Designing a minibinder for Enterococcus faecium DNA topoisomerase III

The binder covers a stretch of strands and loops on Enterococcus faecium DNA topoisomerase III, where exposed aromatic side chains lie among lysines and backbone groups available for hydrogen bonding. All structures and binding outcomes here are predictions, with no experimental affinity measurements behind them.

Target sequence: MKAASEKQEAARHLGICPKCQEQEVLLYQKVAACTSEACDFKLWTTIAKKKLTATQLKEIIQNSRTSQPVKGLKGQKGSFEATIVLKEDFTTGFEFSEKKKTNFKKRTRRTTK

Starting binder, a 94-residue helical design: SSDEEEIAVLEFQIEIVDAEEVQAEEQKDALEDNIPELEDEIAAAGGGDAARIARINLKKFKKDLKKIPKKLKKIKKEKKKLKKLLKKVKARAS

The two are predicted to dock like this:
């Protein structure tokens, strides 16, 4: 249907590029890229083997982070959960919850030096 | 102890670097998949603005794919450094 094709094309537009702030980011099959020749901004649709939804991709482009931690991310030692953020160099990174860092802190003893 | 705290920090840093390595491998796969898809889009479109944009991003994606081996090498080198340091701190703490 023509209406479904227009909806699919509209869904490919993820918002104004956070790096150049002038051109839109267009969604391809496995990567979203700024449409400006002068800008190298990209956002990968699969991060740590987890495919992100269009909503999550828009959140990263518009707000520099997912609104919730993303579950089911895969590392070499198993699954983990993290908020996906844009770093200052406009690459993606992970922000871990205090819950995971609390396990490291529980192993710290109270010791006077 | 301060040794136990150092071990925990290093283990966490290694987890982060492991995730970065997985991510770089996913980026390689994504570029390898999208390049032929863009080539097909260009061939099908003939001319116009959509073909122009596809050619721009095809050029960018090919450039990015060429950078992946060096990116992976840096990540693996950092992971090796962290694992070596972790082993040293664990030996001192025992």
């Amino acid at each position: 249907m023509k209406a479904a094709s227009e909806k699919q094309e509209a869904a490919r537009h993820l918002g104004i590029c956070p790096k150049c702030q002038e051109q839109e980011v267009l969604l391809y099959q496995k990567v979203a890229a700024c449409t400006s020749e002068a800008c190298d901004f990209k956002l990968w649709t699969t991060i740590a083997k987890k495919k992100l939804t269009a909503t999550q991709l828009k959140e990263i482009i518009q707000n520099s982070r997912t609104s919730q931690p993303v579950k089911g991310l895969k590392g070499q030692k198993g699954s983990f959960e993290a908020t996906i953020v844009l770093k200052e160099d406009f690459t993606t990174g992970f922000e871990f919850s205090e819950k995971k860092k609390t396990n490291f802190k529980k192993r710290t003893r109270r010791t006077t030096k | 102890s301060s040794d136990e705290e150092e071990i925990a920090v290093l283990e966490f840093q290694i987890e982060i670097v492991d995730a970065e390595e997985v991510q770089a491998e996913e980026q390689k796969d994504a570029l390898e998949d999208n390049i032929p898809e863009l080539e097909d889009e260009i061939a099908a479109a003939g001319g116009g603005d959509a073909a122009r944009i596809a050619r721009i991003n095809l050029k960018k994606f090919k450039k990015d794919l060429k950078k992946i081996p060096k990116k992976l090498k840096k990540i693996k080198k950092e992971k090796k450094k962290l694992k070596k340091l972790l082993k040293k701190v664990k030996a001192r703490a025992s």

Mutations always belong to the binder. Each candidate is made from the running best, initially the starting design, and compared with it.

1. Binder Phe12 lies against target Phe96 and Phe104, and binder Gln27 against target Trp44. What follows from p.Phe12Met with p.Gln27Tyr? The candidate scores far below the running best. The model cannot place it reliably, so contacts cannot reveal which mutation is responsible.

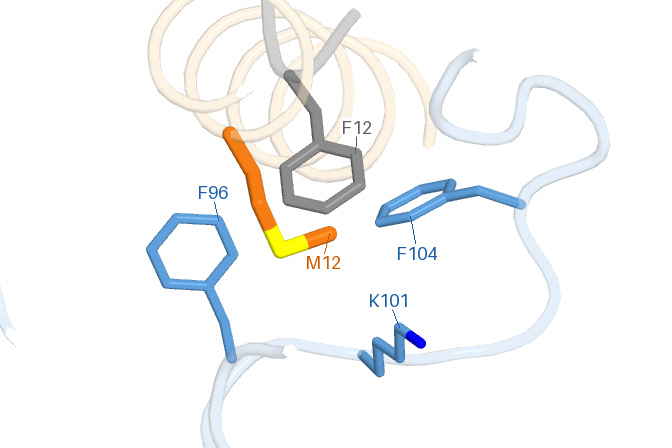
The site of p.Phe12Met with target Phe96, Lys101 and Phe104; close-ups show old side chains gray, new ones orange and target residues blue. Throughout, dashed lines are the polar contacts of just the one model drawn; the discussion ignores those that don't recur across predictions.

2. How does p.Phe12Leu, at that same aromatic contact, fare alongside p.Glu5Asp, at a position with no lasting partner? The candidate scores about level and is not kept. Neither new residue holds a contact, which suggests that the Phe12 packing is dispensable here.

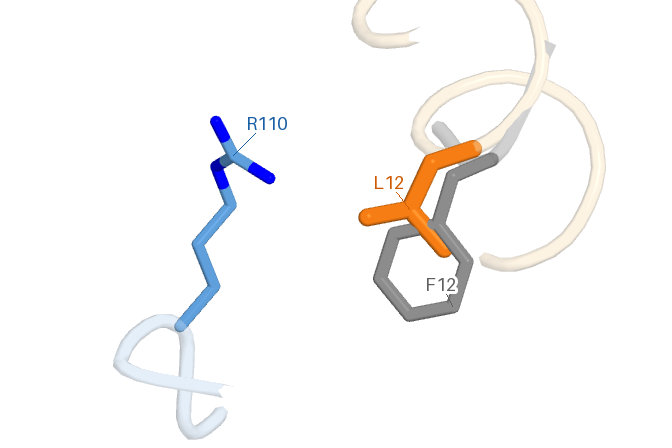
The site of p.Phe12Leu with target Arg110, the old binder superimposed on the new pose.

3. Binder Glu15 has no stable partner, while Glu26 rests on target Thr46. What do p.Glu15Gln and p.Glu26Arg do? They leave the binder less likely to bind, by the model. No dependable pose emerges, though arginine may be unwelcome near target Lys49.

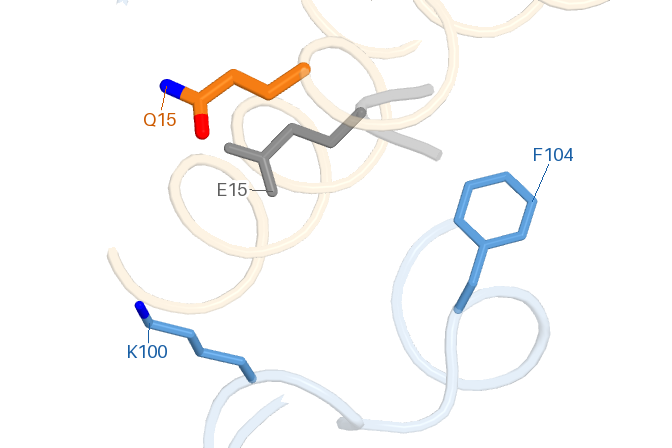
The site of p.Glu15Gln with target Lys100 and Phe104.

4. Binder Lys60 hydrogen-bonds to the backbone of target Cys34, Ser36 and Cys39. What if p.Lys60Met joins p.Glu26Asn, beside target Thr46, and p.Glu21Ile, at an unengaged position? This candidate scores below the running best. Met60 meets target Asp40, Asn26 meets Lys49 and Ile21 grazes Gln76. Methionine cannot replace lysine's hydrogen bonds, a plausible cost, and binder Phe61 also leaves target Tyr28.

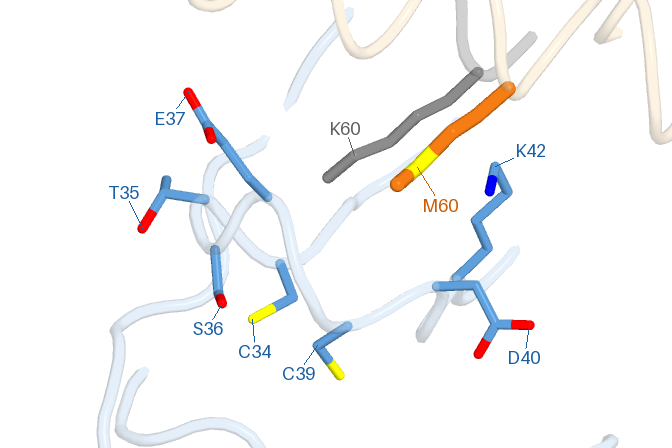
The site of p.Lys60Met with target Cys34, Ser36, Cys39 and Asp40.

5. Where do p.Ala8Leu and p.Glu26Gln lead, given that the old residues touch target Phe104 and Thr46, respectively? Predicted binding is about unchanged. Leu8 and binder Phe12 lose Phe104, but Gln26 hydrogen-bonds to the target's Lys49 backbone and binder Glu5 pairs with target Lys106. Gains may offset losses.

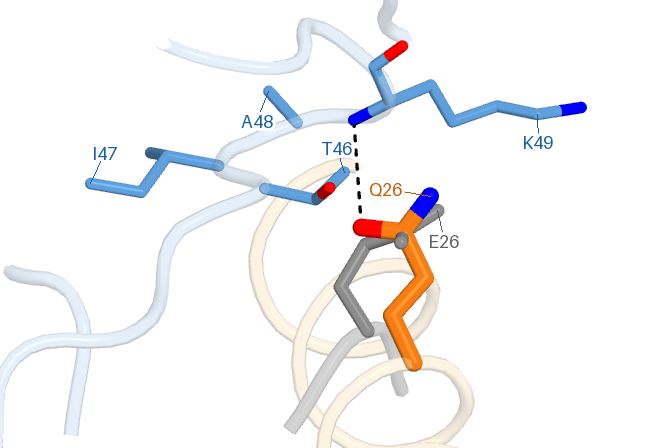
The site of p.Glu26Gln with target Thr46, Ala48 and Lys49.

6. Binder Asp18 touches target Gln76, while Glu11 and Glu21 have no regular partners. What comes of p.Glu11Asp, p.Asp18Gln and p.Glu21Met? The result is roughly a tie. In a shifted pose, Gln18 keeps Gln76, Met21 stays free and Asp11 forms a salt bridge with target Lys77, with no evident net benefit.

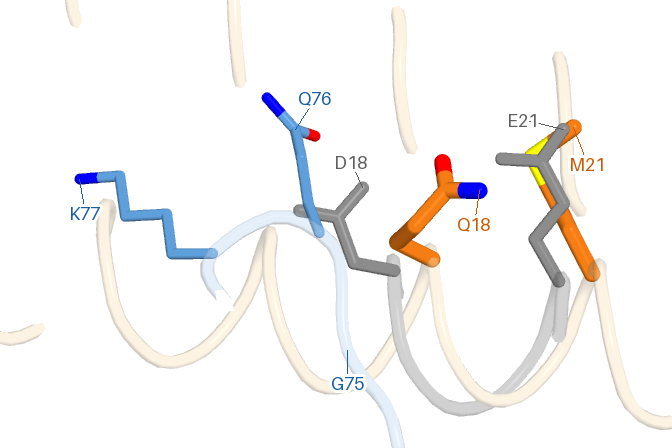
The sites of p.Asp18Gln and p.Glu21Met with target Gly75, Gln76 and Lys77.

7. Binder Gln23 hydrogen-bonds to target Thr92, and Gln27 leans on target Trp44. How do p.Gln23Ser and p.Gln27Val compare? By the model, this candidate is less likely to bind. Ser23 bonds to the target's Ala48 backbone and Val27 retains Trp44, but the pose moves. Binder Phe12 loses target Phe104 and Phe61 loses Tyr28, perhaps because shorter side chains seat the helix differently.

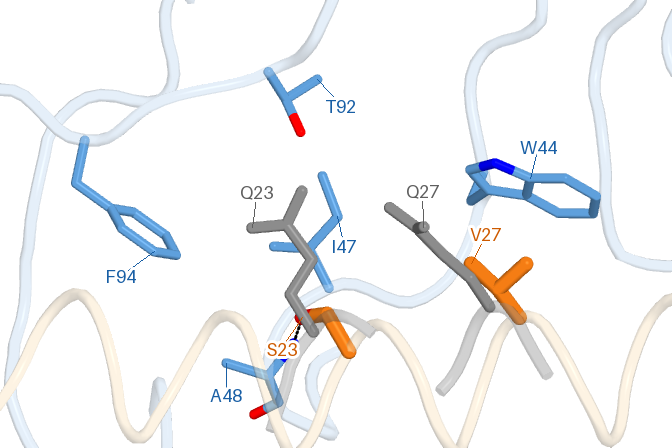
The sites of p.Gln23Ser and p.Gln27Val with target Trp44, Ala48 and Thr92.

8. Binder Ala19 sits against target Phe80 and Phe94, whereas Glu5 is unengaged. What is the effect of p.Glu5Tyr with p.Ala19Pro? The pair scores below the running best. Tyr5 finds no partner and Pro19 keeps both rings, so contacts offer no explanation. Proline may strain the helix.

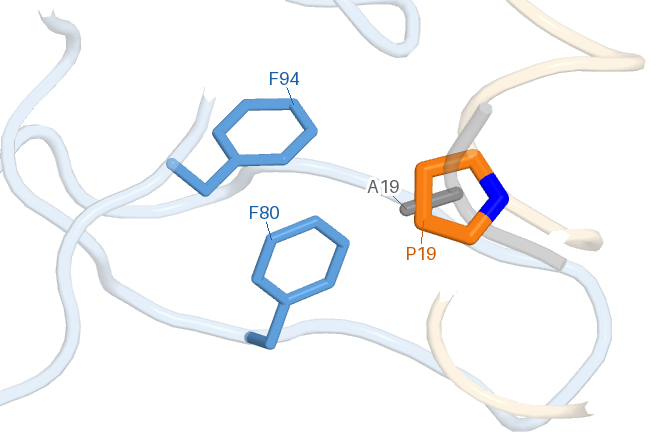
The site of p.Ala19Pro with target Phe80 and Phe94.

9. What happens with p.Gln27Trp, facing target Trp44, and p.Glu37Ser, where the binder's glutamate just brushes target Gln29? Binding becomes less likely, by the model. The pose is too uncertain to read, although tryptophan, like tyrosine earlier, may be too bulky at position 27.

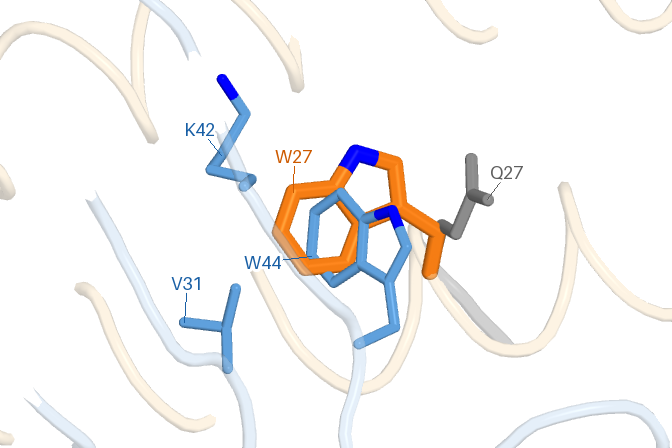
The site of p.Gln27Trp with target Val31, Lys42 and Trp44, the candidate superimposed on the earlier pose.

10. Binder Phe61 contacts target Tyr28, Val31, Ala33 and Lys42; Ile53 meets Thr35; Phe12 meets Phe96 and Phe104. How does the model rate p.Phe12Tyr, p.Ile53Tyr and p.Phe61Leu together? It scores them far below the running best and finds no trustworthy pose. Leucine may underfill the Phe61 site, but either tyrosine could also be responsible.

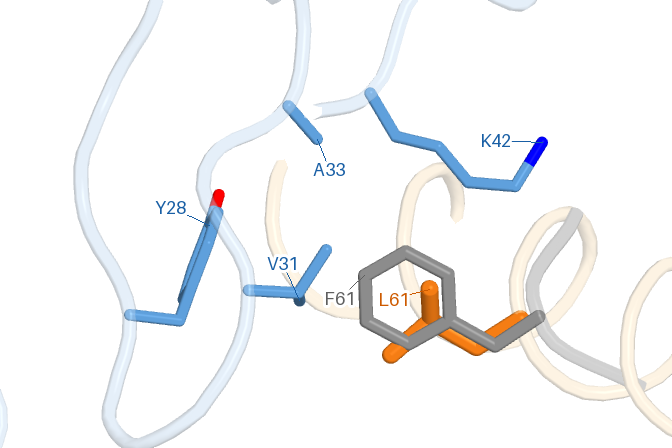
The site of p.Phe61Leu with target Tyr28, Val31, Ala33 and Lys42.

11. What about p.Lys60Phe, where lysine bonds to the target's loop backbone, plus p.Glu5Asn and p.Glu11Ile at unengaged positions? The combination scores below the running best. Asn5 skims target Phe104 and Thr108, and Ile11 stays free. Phe60 touches target Glu37, Cys39 and Asp40 without hydrogen bonding, while binder Phe61 again loses target Tyr28. As with methionine, packing seems a poor substitute for lysine's amino group.

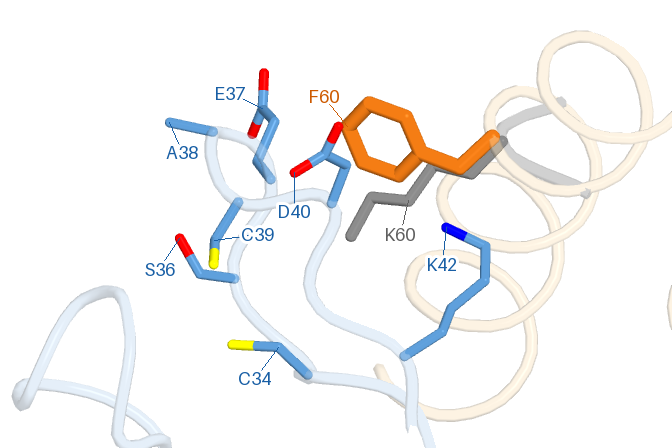
The site of p.Lys60Phe with target Glu37, Cys39 and Asp40.

12. Binder Leu31 touches target Trp44, Asp33 pairs with Lys30, and Asn57 hydrogen-bonds to Tyr28. What do p.Leu31Met, p.Asp33Glu and p.Asn57Leu bring? The candidate is less likely to bind, by the model. Each keeps its partner, but Leu57 cannot hydrogen-bond, and in the altered pose binder Leu38 and Phe61 leave target Tyr28. The missing bond may have steadied this region.

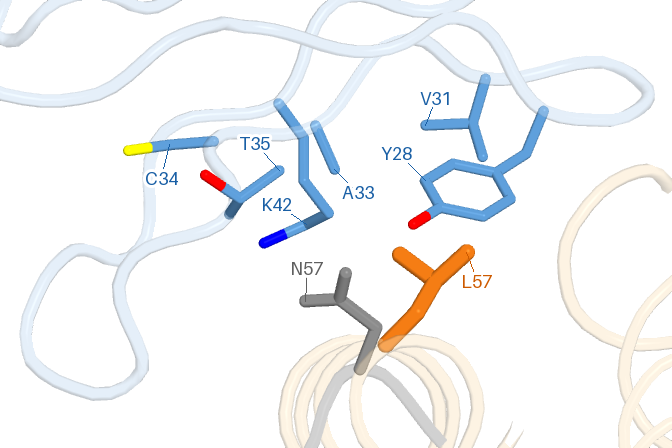
The site of p.Asn57Leu with target Tyr28, Ala33 and Cys34.

13. Binder Asn34 hydrogen-bonds to the target's Lys30 backbone, and Ile75 has no steady partner. How do p.Asn34Asp and p.Ile75Val fare? They score above the starting design, giving a new running best. Asp34 bonds to the backbone of target Gln29, Lys30 and Val31, and binder Glu26 gains the Lys49 backbone. With Val75 still unengaged, the likelier cause is a carboxylate accepting bonds from the loop's NH groups.

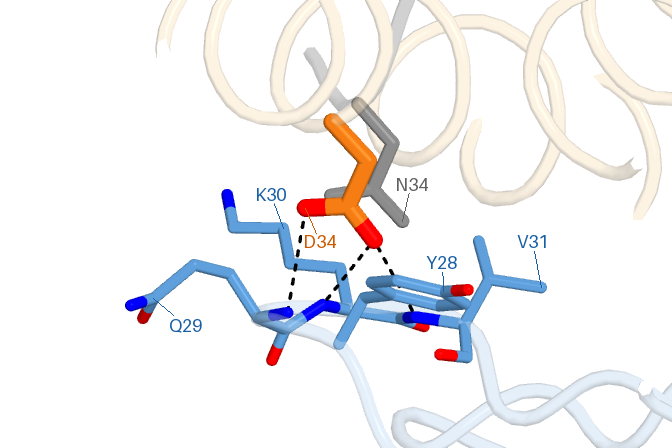
The site of p.Asn34Asp with target Gln29, Lys30 and Val31.

14. Binder Gln27 rests on target Trp44, and Ile56 on target Glu37. What results from p.Gln27Glu and p.Ile56Glu? This version scores below the running best. Glu27 adds a hydrogen bond to Trp44, but Glu56 brings negative charge close to target Glu37, and repulsion may outweigh that gain.

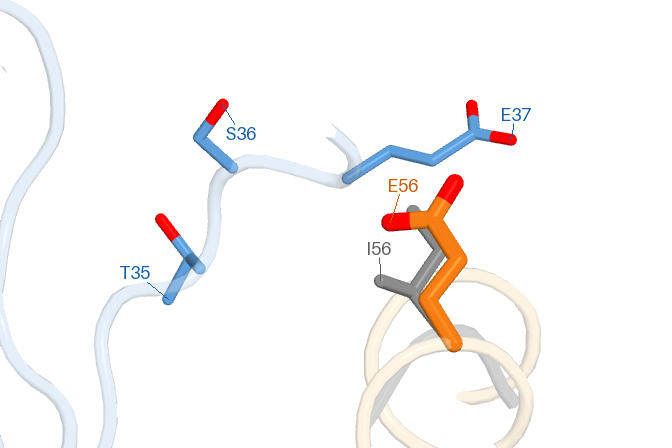
The site of p.Ile56Glu with target Thr35, Ser36 and Glu37.

15. Binder Val9 is unengaged, Glu15 grazes target Lys77, and binder Glu37 touches target Gln29. Where do p.Val9Asp, p.Glu15Phe and p.Glu37Phe leave the design? It is more likely to bind, by the model, and all three are carried forward. Asp9 stays free, Phe15 nestles among target Phe80, Phe96 and Phe104, and Phe37 covers Tyr28 and Gln29. Burying aromatic surface probably helps, though neither ring is tested alone.

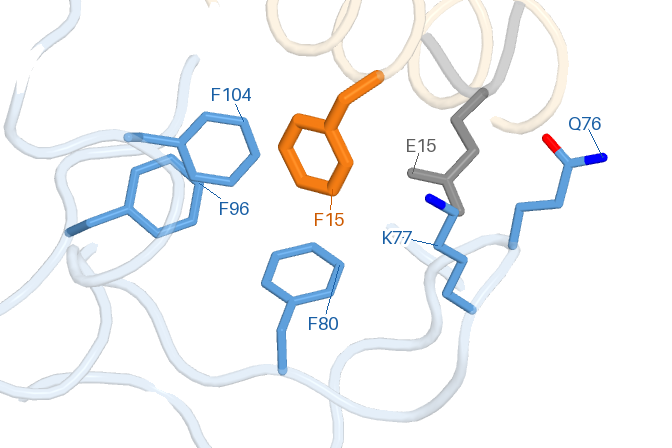
The site of p.Glu15Phe with target Phe80, Phe96 and Phe104.

16. Binder Glu26 now bonds to the backbone of target Ala48 and Lys49, and Asp33 pairs with Lys30. What do p.Glu26Asp and p.Asp33Glu do? The candidate scores about the same and is set aside. Those interactions persist, and Asp26 adds a salt bridge to Lys49, while binder Asn57 loses a bond to target Cys34. Either acid seems adequate at both positions.

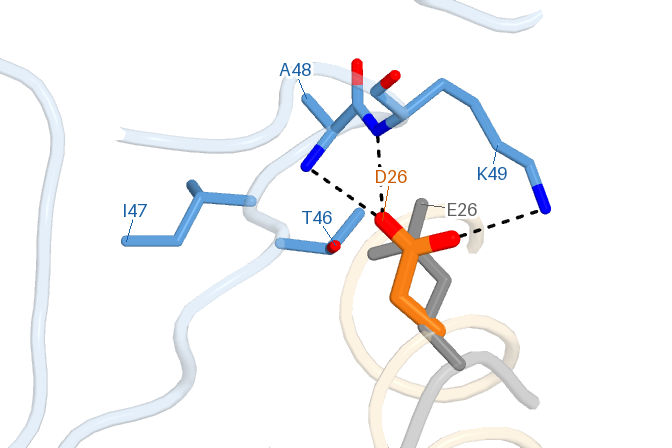
The site of p.Glu26Asp with target Thr46, Ala48 and Lys49.

17. Binder Asp34 bonds along the target's Gln29–Val31 backbone, while Asp9 has no lasting partner. What follows from p.Asp9Met and p.Asp34Asn? The candidate scores far below the running best. Met9 stays free, Asn34 holds only Gln29, and binder Glu41 loses its salt bridge to target Arg12. Together with candidate 13, this points to the carboxylate at position 34, without isolating it.

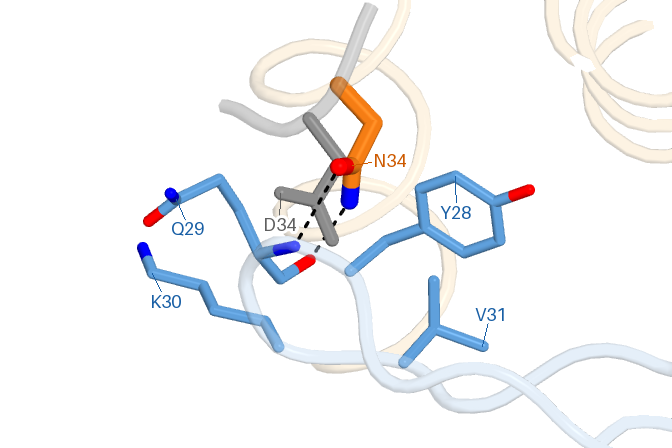
The site of p.Asp34Asn with target Gln29, Lys30 and Val31.

18. Binder Ala19 now touches target Phe94, and Arg55 makes no stable contact. How do p.Ala19Val and p.Arg55Ala compare? They score above the running best and are kept. Ala55 remains free, Val19 reaches both Phe80 and Phe94, and binder Gln23 gains a bond to the target's Ala48 backbone. Valine plausibly fills the hydrophobic space better.

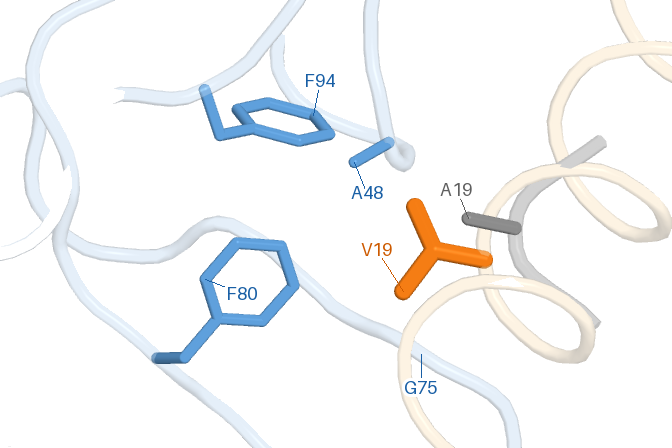
The site of p.Ala19Val with target Phe80 and Phe94.

The best design overall is candidate 18, which also inherits the mutations of candidates 13 and 15. It scores far above the start, with a confidently modelled interface.

Final sequence: SSDEEEIADLEFQIFIVDVEEVQAEEQKDALEDDIPFLEDEIAAAGGGDAARIAAINLKKFKKDLKKIPKKLKKVKKEKKKLKKLLKKVKARAS

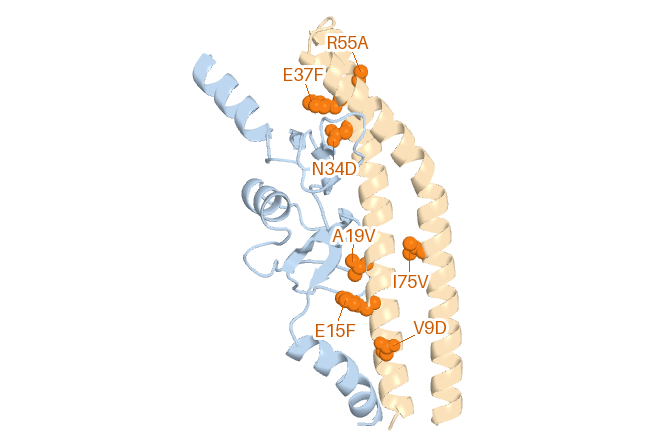
The final complex, with the target pale blue, the binder pale orange and side chains that differ from the start as orange spheres.

Against this target, the predictions favor hydrophobic cover for aromatic patches and polar partners for loop backbones. Binder Phe15 and Val19 suit the patch formed by target Phe80, Phe94, Phe96 and Phe104, while Phe37 and Phe61 flank target Tyr28. The strongest polar preference appears to be aspartate at binder position 34, facing the target's Gln29–Val31 backbone. The predictions also favor retaining binder Lys60 for the target's Cys34–Cys39 loop, Asn57 for Tyr28, Gln27 for Trp44, and acids at positions 26 and 33 near Lys49 and Lys30, although glutamine appears tolerated at 26.

They argue against binder designs with nonpolar replacements at 57 or 60, large rings at 27, arginine at 26, proline at 19, or an acid at 56 beside target Glu37. Because every candidate combines mutations, each of these preferences remains an inference.